Biochemist: The target is programmed cell death protein 6 from Eucestoda: MAGSTDHLWQIFRRIDKDGNGRLSDTEIQQALSNGTWAPFSILTVKEMIDLFSKSRSDYLNFQEFTSLWNFVQNWQNFFSACDTDNSGYIDFNELKKALTSSGYRLSDSILHFMMFKFDRQKNNVIYFDDFIRLCVMLQKLTREFRTLDTDLDGWITVGYEAFLYHMFLCFS

The starting nanobody, numbered sequentially, is: QLQLVESGGGLVQAGGSLRLSCTASGSVAVMGWFRQGPGKEREFVAYIEVLSGDTYYADSVKGRFTISRDNAKNTLYLQMNSLKSEDTAVYYCAAKLAVNARTPVWGKGTRVTVSS

This is the structural model for those sequences.
């Protein structure tokens, strides 16, 4: 699934210029750009940090970095399986396939909306950077929904202020 | 279609520990544990999102129970420590085939009895 812990530790240690046991957003961006994936925008990196930082800081320790790396690798696998022509981007049908194979059985309506929101270049495709951003948001939203879905029946009842609180946790 | 097989229940003294297992026959997106005590409604204990690894616990078990999963064996575990008489129940494994599925599939349950 992920690279070996020794490999990730070597990357972490090499990039941690201050030797303080944690990586900043620019250091994480650099670590992800070492030929493993297409470059990520700093905004995507910041969103990933927000998802994986347990302390809610702008930095990740090694364990959190490992979780982020495995997240990107896992979604790269789904993306690559769907991008059969190796174009570096996916269309609606490929997005539907990637999310379905990962365990999300969503209607075409919400999938079209996702395309609309994450198609930054307005050309009816999503590049890998935007796909990761979508997956980060989907995981954040699912986490908040699960916090409230304590009987696991797929339905929640929330008051307006509780709704705002949980949504603001996803949008920072 | 999807089948869930629990094991590991039994009799244990208060303060003791027990580990429950649940093996799923196919791919699942969410797995968890619920329990039903004598004369009570079935209640949430813990669950895990398979994709993200995120875990969730009922307040009554936080710090005492740990949910985990062996993805290679498609097996869910519940490590129950510092057991109390109030933990006496039939424990049911539950799973969803998709993140957004409405109704979980239920196992048959395994009985845990905590004696004083």
């Amino acid at each position: 699934m992920a690279g070996s812990t020794d490999h990730l530790w070597q990357i972490f240690r090499r990039i941690d210029k201050d030797g303080n046991g944690r990586l900043s957003d620019t250091e994480i961006q650099q670590a992800l750009s070492n030929g493993t994936w297409a470059p990520f925008s700093i905004l995507t990196v910041k969103e990933m940090i927000d998802l994986f930082s347990k302390s809610r800081s702008d930095y990740l320790n090694f364990q959190e970095f490992t979780s982020l790396w495995n997240f990107v690798q896992n979604w790269q696998n789904f993306f690559s399986a769907c991008d059969t022509d190796n174009s570096g981007y996916i269309d609606f049908n490929e997005l539907k396939k990637a999310l379905t194979s990962s365990g999300y059985r969503l209607s075409d309506s919400i999938l079209h909306f996702m395309m609309f929101k994450f198609d930054r270049q307005k050309n009816n495709v999503i590049y890998f950077d935007d796909f990761i951003r979508l997956c980060v948001m989907l995981q954040k939203l699912t986490r908040e929904f699960r916090t409230l879905d304590t009987d696991l029946d797929g339905w929640i009842t929330v008051g307006y202020e509780a709704f705002l609180y949980h949504m603001f946790l996803c949008f920072s | 279609q999807l089948q869930l097989v629990e094991s590991g229940g039994g009799l244990v003294q208060a303060g003791g520990s027990l580990r429950l297992s649940c093996t799923a026959s196919g791919s699942v997106a969410v797995m968890g544990w619920f329990r039903q005590g004598p004369g009570k409604e079935r209640e949430f204990v813990a669950y895990i999102e398979v994709l993200s690894g995120d875990t969730y616990y009922a307040d009554s078990v936080k710090g005492r129970f740990t949910i985990s999963r062996d993805n290679a064996k498609n097996t869910l575990y519940l490590q129950m420590n510092s057991l109390k008489s109030e933990d006496t129940a039939v424990y049911y494994c539950a799973a969803k085939l998709a993140v957004n599925a409405r109704t979980p599939v239920w196992g048959k349950g395994t009985r845990v009895t905590v004696s004083s």

All structures and binding outcomes here are predictions, with no measurements behind them.

What does Y47R do in the binder?

Structural biologist: Y47 lies against target R146 and L152 and hydrogen-bonds to the backbone of R146 and D149. The replacement is predicted to weaken binding greatly, and no reliable bound structure emerges. A positive charge beside R146 is probably unwelcome.

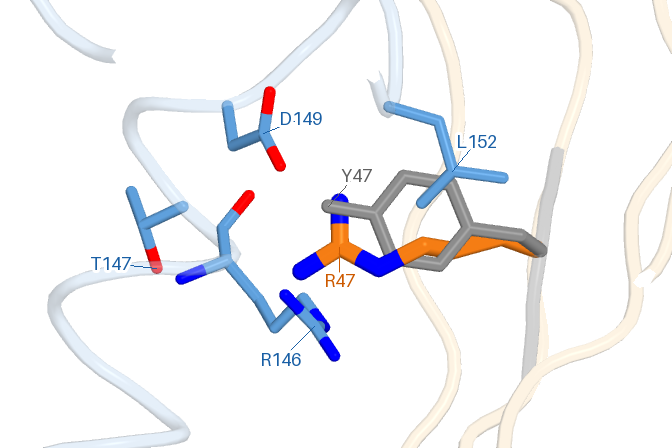
Y47R overlaid on the earlier pose near target R146, D149 and L152, with the old side chain gray, the new orange and target residues blue. These views use one predicted model apiece and draw its polar contacts as dashes; the discussion ignores those that don't recur across predictions.

Biochemist: And R102F?

Structural biologist: Binder R102 rests on target W155. This mutant ranks far worse and cannot be placed confidently on the target. The position may prefer a polar side chain, despite its aromatic neighbor.

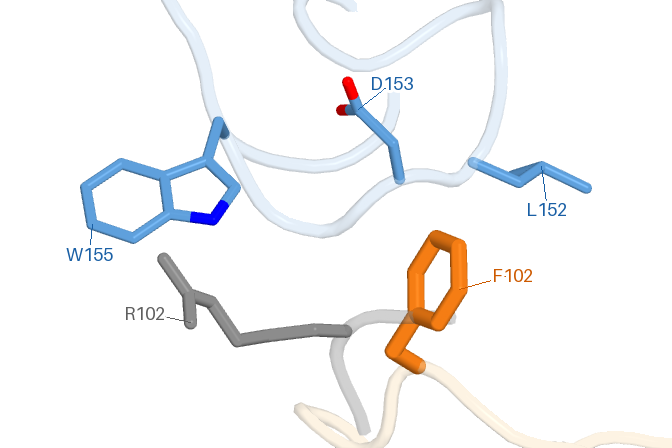
R102F near target L152, D153 and W155.

Biochemist: What about Y47F?

Structural biologist: It removes the hydroxyl that bonds to the target backbone at R146 and D149. The mutant ranks better and becomes the incumbent. F47 contacts target R146, T150 and L152, and binder N100 now leans on target R105. Those hydrogen bonds appear dispensable.

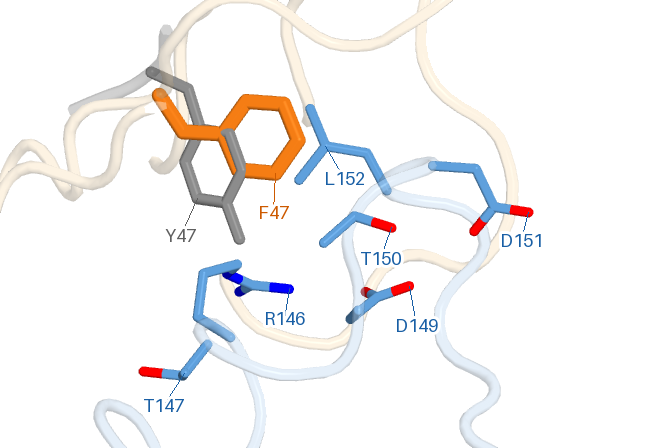
Y47F near target R146, D149, T150 and L152.

Biochemist: How does A98S+R102E fare?

Structural biologist: A98 touches target R105, while R102 now only grazes the target loop from L152 to W155. The pair is predicted to strengthen binding and is kept. S98 still meets R105, E102 just brushes L152, and binder K96 loses its salt bridge to target D149. These contacts don't explain the gain, and neither replacement can be credited alone.

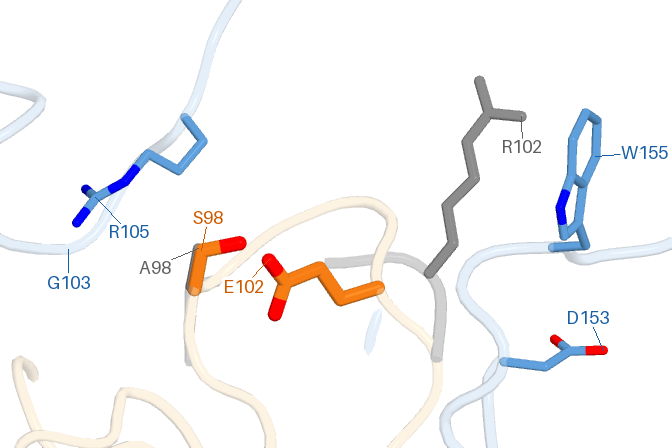
A98S+R102E near target R105, D153 and W155.

Biochemist: What happens with E49D?

Structural biologist: E49 forms a salt bridge with target R146. Predicted binding is essentially unchanged, so E49 stays. Aspartate keeps the bridge, suggesting that charge matters more than length here.

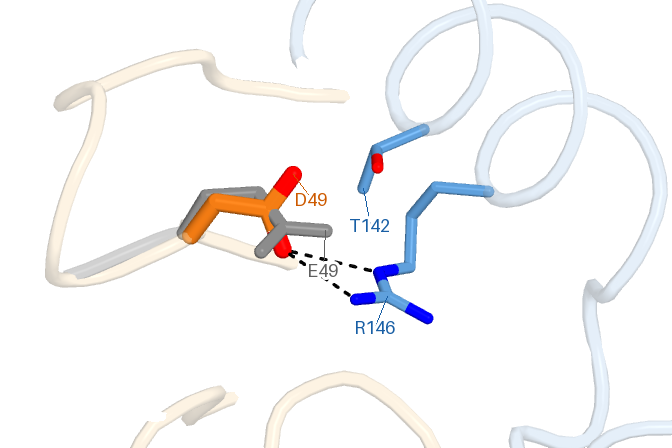
E49D near target T142 and R146.

Biochemist: And P104K?

Structural biologist: Binder P104 sits against target L152. Lysine is predicted to boost binding and joins the incumbent. It retains that contact and hydrogen-bonds to the backbone of target D151 and L152, plausibly securing the loop as proline, with no hydrogen to donate, cannot. Binder E102 also gains a hydrogen bond to target W155, though F47 leaves target T150.

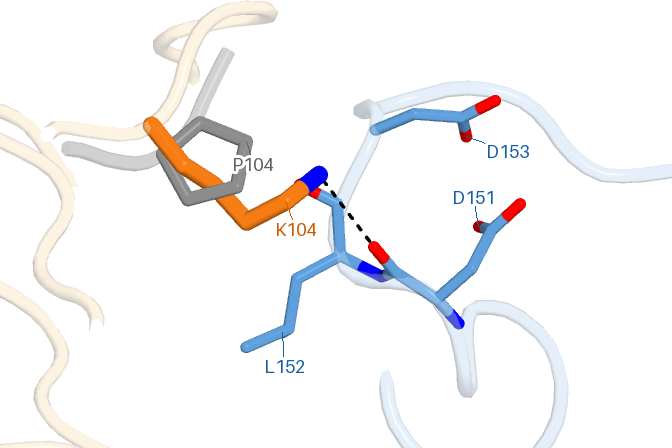
P104K near target D151, L152 and D153.

Biochemist: What about K104Y?

Structural biologist: It replaces the lysine holding those two backbone sites. By the model, this mutant is less likely to bind. Tyrosine keeps the L152 interactions but loses the D151 bond, and binder V30, F34 and F44 lose contacts with the same loop. The ring may disturb how that loop settles.

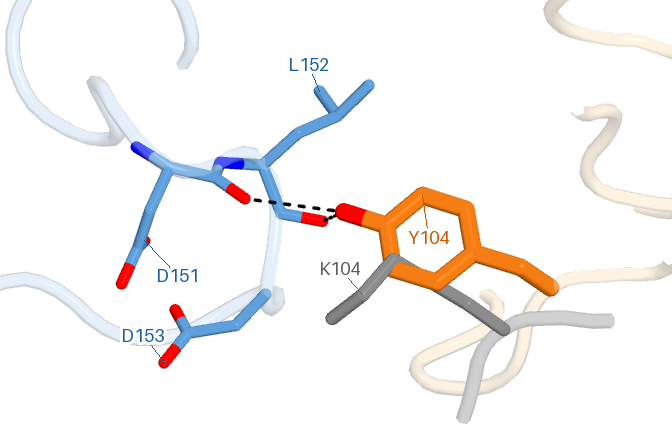
K104Y near target D151, L152 and D153.

Biochemist: How does Y56W+K96H compare?

Structural biologist: Y56 lies on target R146 and T147. K96 touches target L152 and bonds to its backbone, close to the like-charged R146. The pair ranks far worse. W56 adds contact with target R143 and a hydrogen bond to T147, and H96 keeps the L152 interactions, but binder E102 loses its hold on target W155. That loss may contribute, though the two replacements cannot be judged separately.

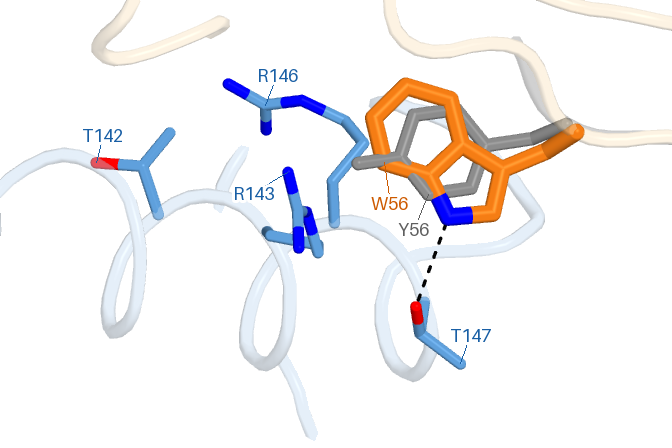
Y56W near target R143, R146 and T147.

Biochemist: And D54P?

Structural biologist: D54 makes a salt bridge with target R143. Proline is predicted to diminish binding. It makes no lasting contact, and binder L51 and S52 part from target W75 and Q139, respectively. Both the lost charge and a constrained backbone could be responsible.

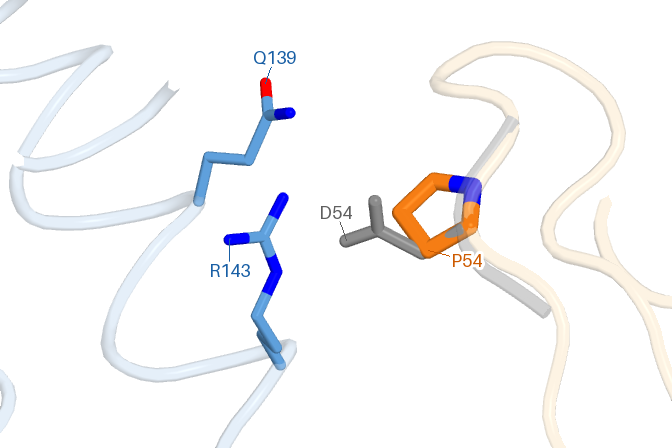
D54P near target Q139 and R143.

Biochemist: What does S98P+E102R do?

Structural biologist: S98 touches target R105, and E102 rests on and hydrogen-bonds to target W155. The model makes this mutant far less likely to bind, with no dependable pose. Arginine was accommodated at 102 earlier, so proline is a reasonable suspect, but its effect is not isolated.

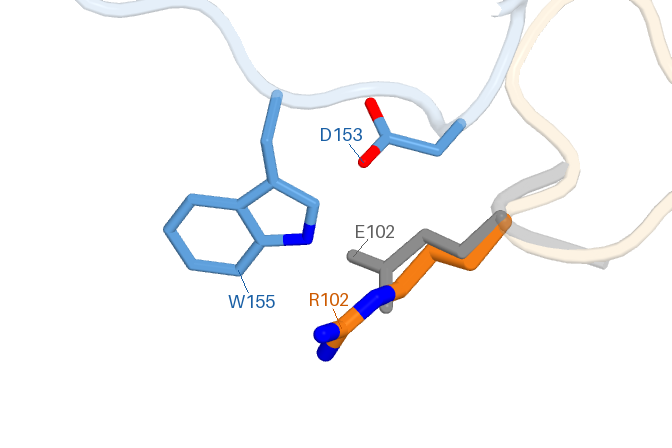
E102R near target D153 and W155.

Biochemist: What about D54E?

Structural biologist: It lengthens the acid paired with target R143. The ranking hardly moves, and D54 stays. Glutamate preserves the bridge and adds a hydrogen bond to target Q139, while binder Y56 loses target T147. Either acid seems sufficient.

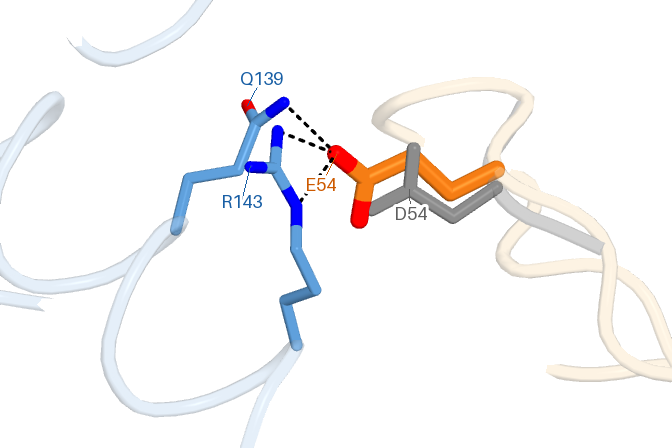
D54E near target Q139 and R143.

Biochemist: And V30E?

Structural biologist: V30 makes a nonpolar contact with target L152. The mutant ranks worse. E30 forms a salt bridge with target R146, but binder E49 stops packing against that arginine, and other contacts shift. A second acid may compete with the first, or cost too much to strip of water.

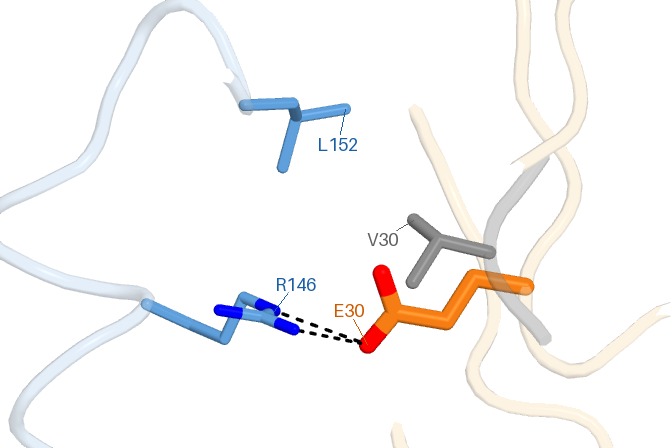
V30E near target R146 and L152.

Biochemist: How does V99L fare?

Structural biologist: V99 nestles against target G103 and Y104, and its backbone hydrogen-bonds to G103 and R146. Leucine is predicted to weaken binding. All those contacts persist, but binder K96 loses its bond to target L152. The extra bulk might shift the binder loop, although the local contacts offer no clear explanation.

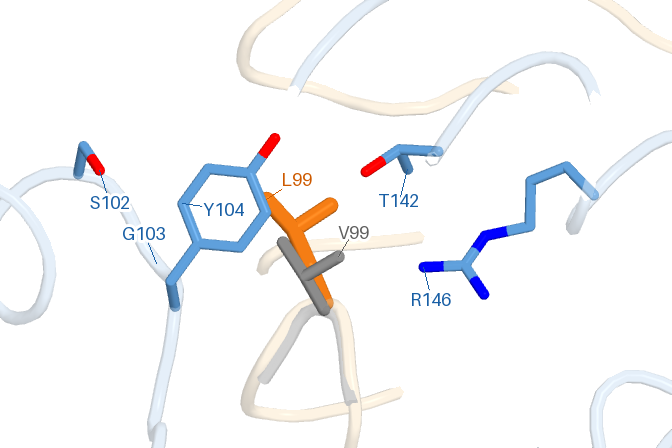
V99L near target G103, Y104 and R146.

Biochemist: What happens with F47V?

Structural biologist: F47 lies against target R146 and L152. The mutant ranks about level with the incumbent and is not adopted. Valine reaches only L152, and K96 again loses its backbone bond, so that loss alone need not be costly. A ring at 47 appears optional.

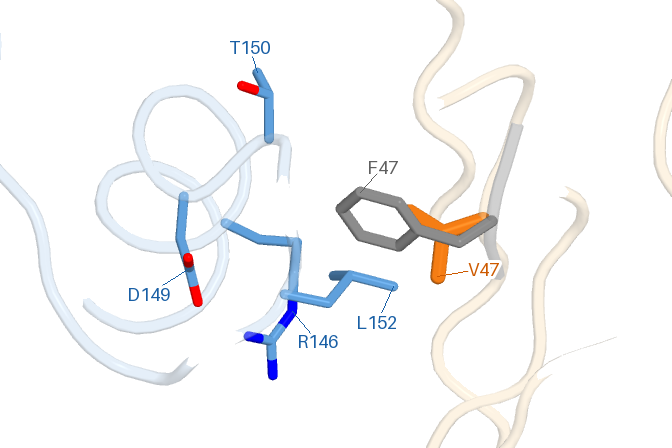
F47V near target R146, T150 and L152.

Biochemist: And K104R?

Structural biologist: K104 bonds to the backbone of target D151 and L152. Predicted binding holds steady, so lysine remains. Arginine keeps the D151 bond and still lies against L152. Since tyrosine lost that bond, a flexible, positive donor reaching D151 may be what counts.

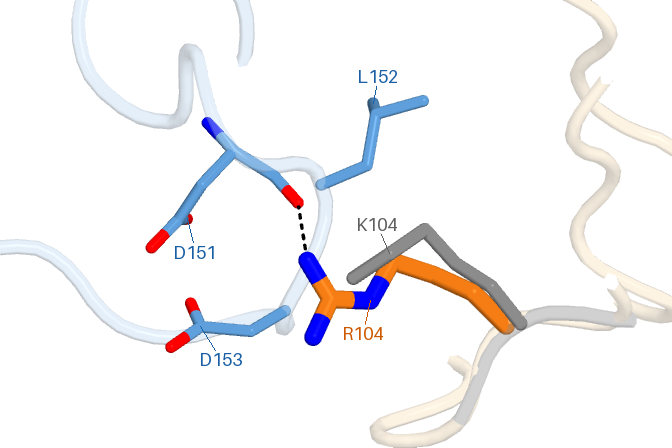
K104R near target D151, L152 and D153.

Biochemist: What about V30G+F47Y?

Structural biologist: V30 touches target L152, and F47 touches both R146 and L152. Together the replacements are predicted to strengthen binding, and both are kept. G30 has no persistent contact, Y47 packs as phenylalanine did without regaining its original hydrogen bonds, and binder F44 now meets L152. Removing valine may give that leucine room to settle, but neither replacement is isolated.

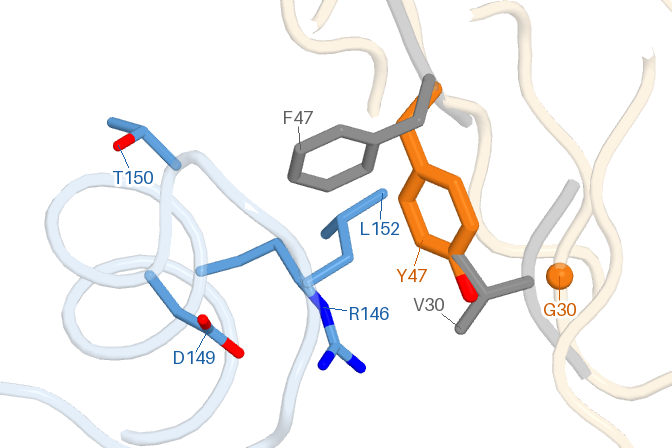
V30G+F47Y near target R146, T150 and L152.

Biochemist: Which design ranks best overall?

Structural biologist: The one carrying V30G+A98S+R102E+P104K, with position 47 back to tyrosine. It ranks far better than the start, and its interface is predicted with confidence.

Its sequence is: QLQLVESGGGLVQAGGSLRLSCTASGSVAGMGWFRQGPGKEREFVAYIEVLSGDTYYADSVKGRFTISRDNAKNTLYLQMNSLKSEDTAVYYCAAKLSVNAETKVWGKGTRVTVSS

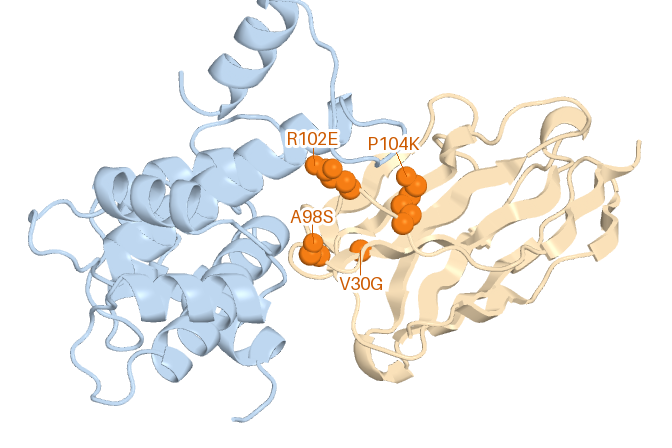
The final complex, with the target pale blue, the binder pale orange and side chains that differ from the start as orange spheres.

Biochemist: What does this target want from a binder?

Structural biologist: The predictions favor surrounding target L152 with binder F34, F44 and an uncharged residue at 47, whether tyrosine, phenylalanine or valine. Glycine at 30 suits this patch when paired with Y47. They also favor acids at binder 49 and 54 facing target R146 and R143, and lysine or arginine at binder 104 reaching the target's D151 backbone.

Binder V99 is best left against target G103 and Y104. S98 beside target R105 and E102 beside target W155 are supported as a pair.

The predictions discourage arginine at 47, glutamate at 30, proline at 54, leucine at 99, phenylalanine at 102 and tyrosine at 104 of the binder, along with Y56W+K96H and S98P+E102R.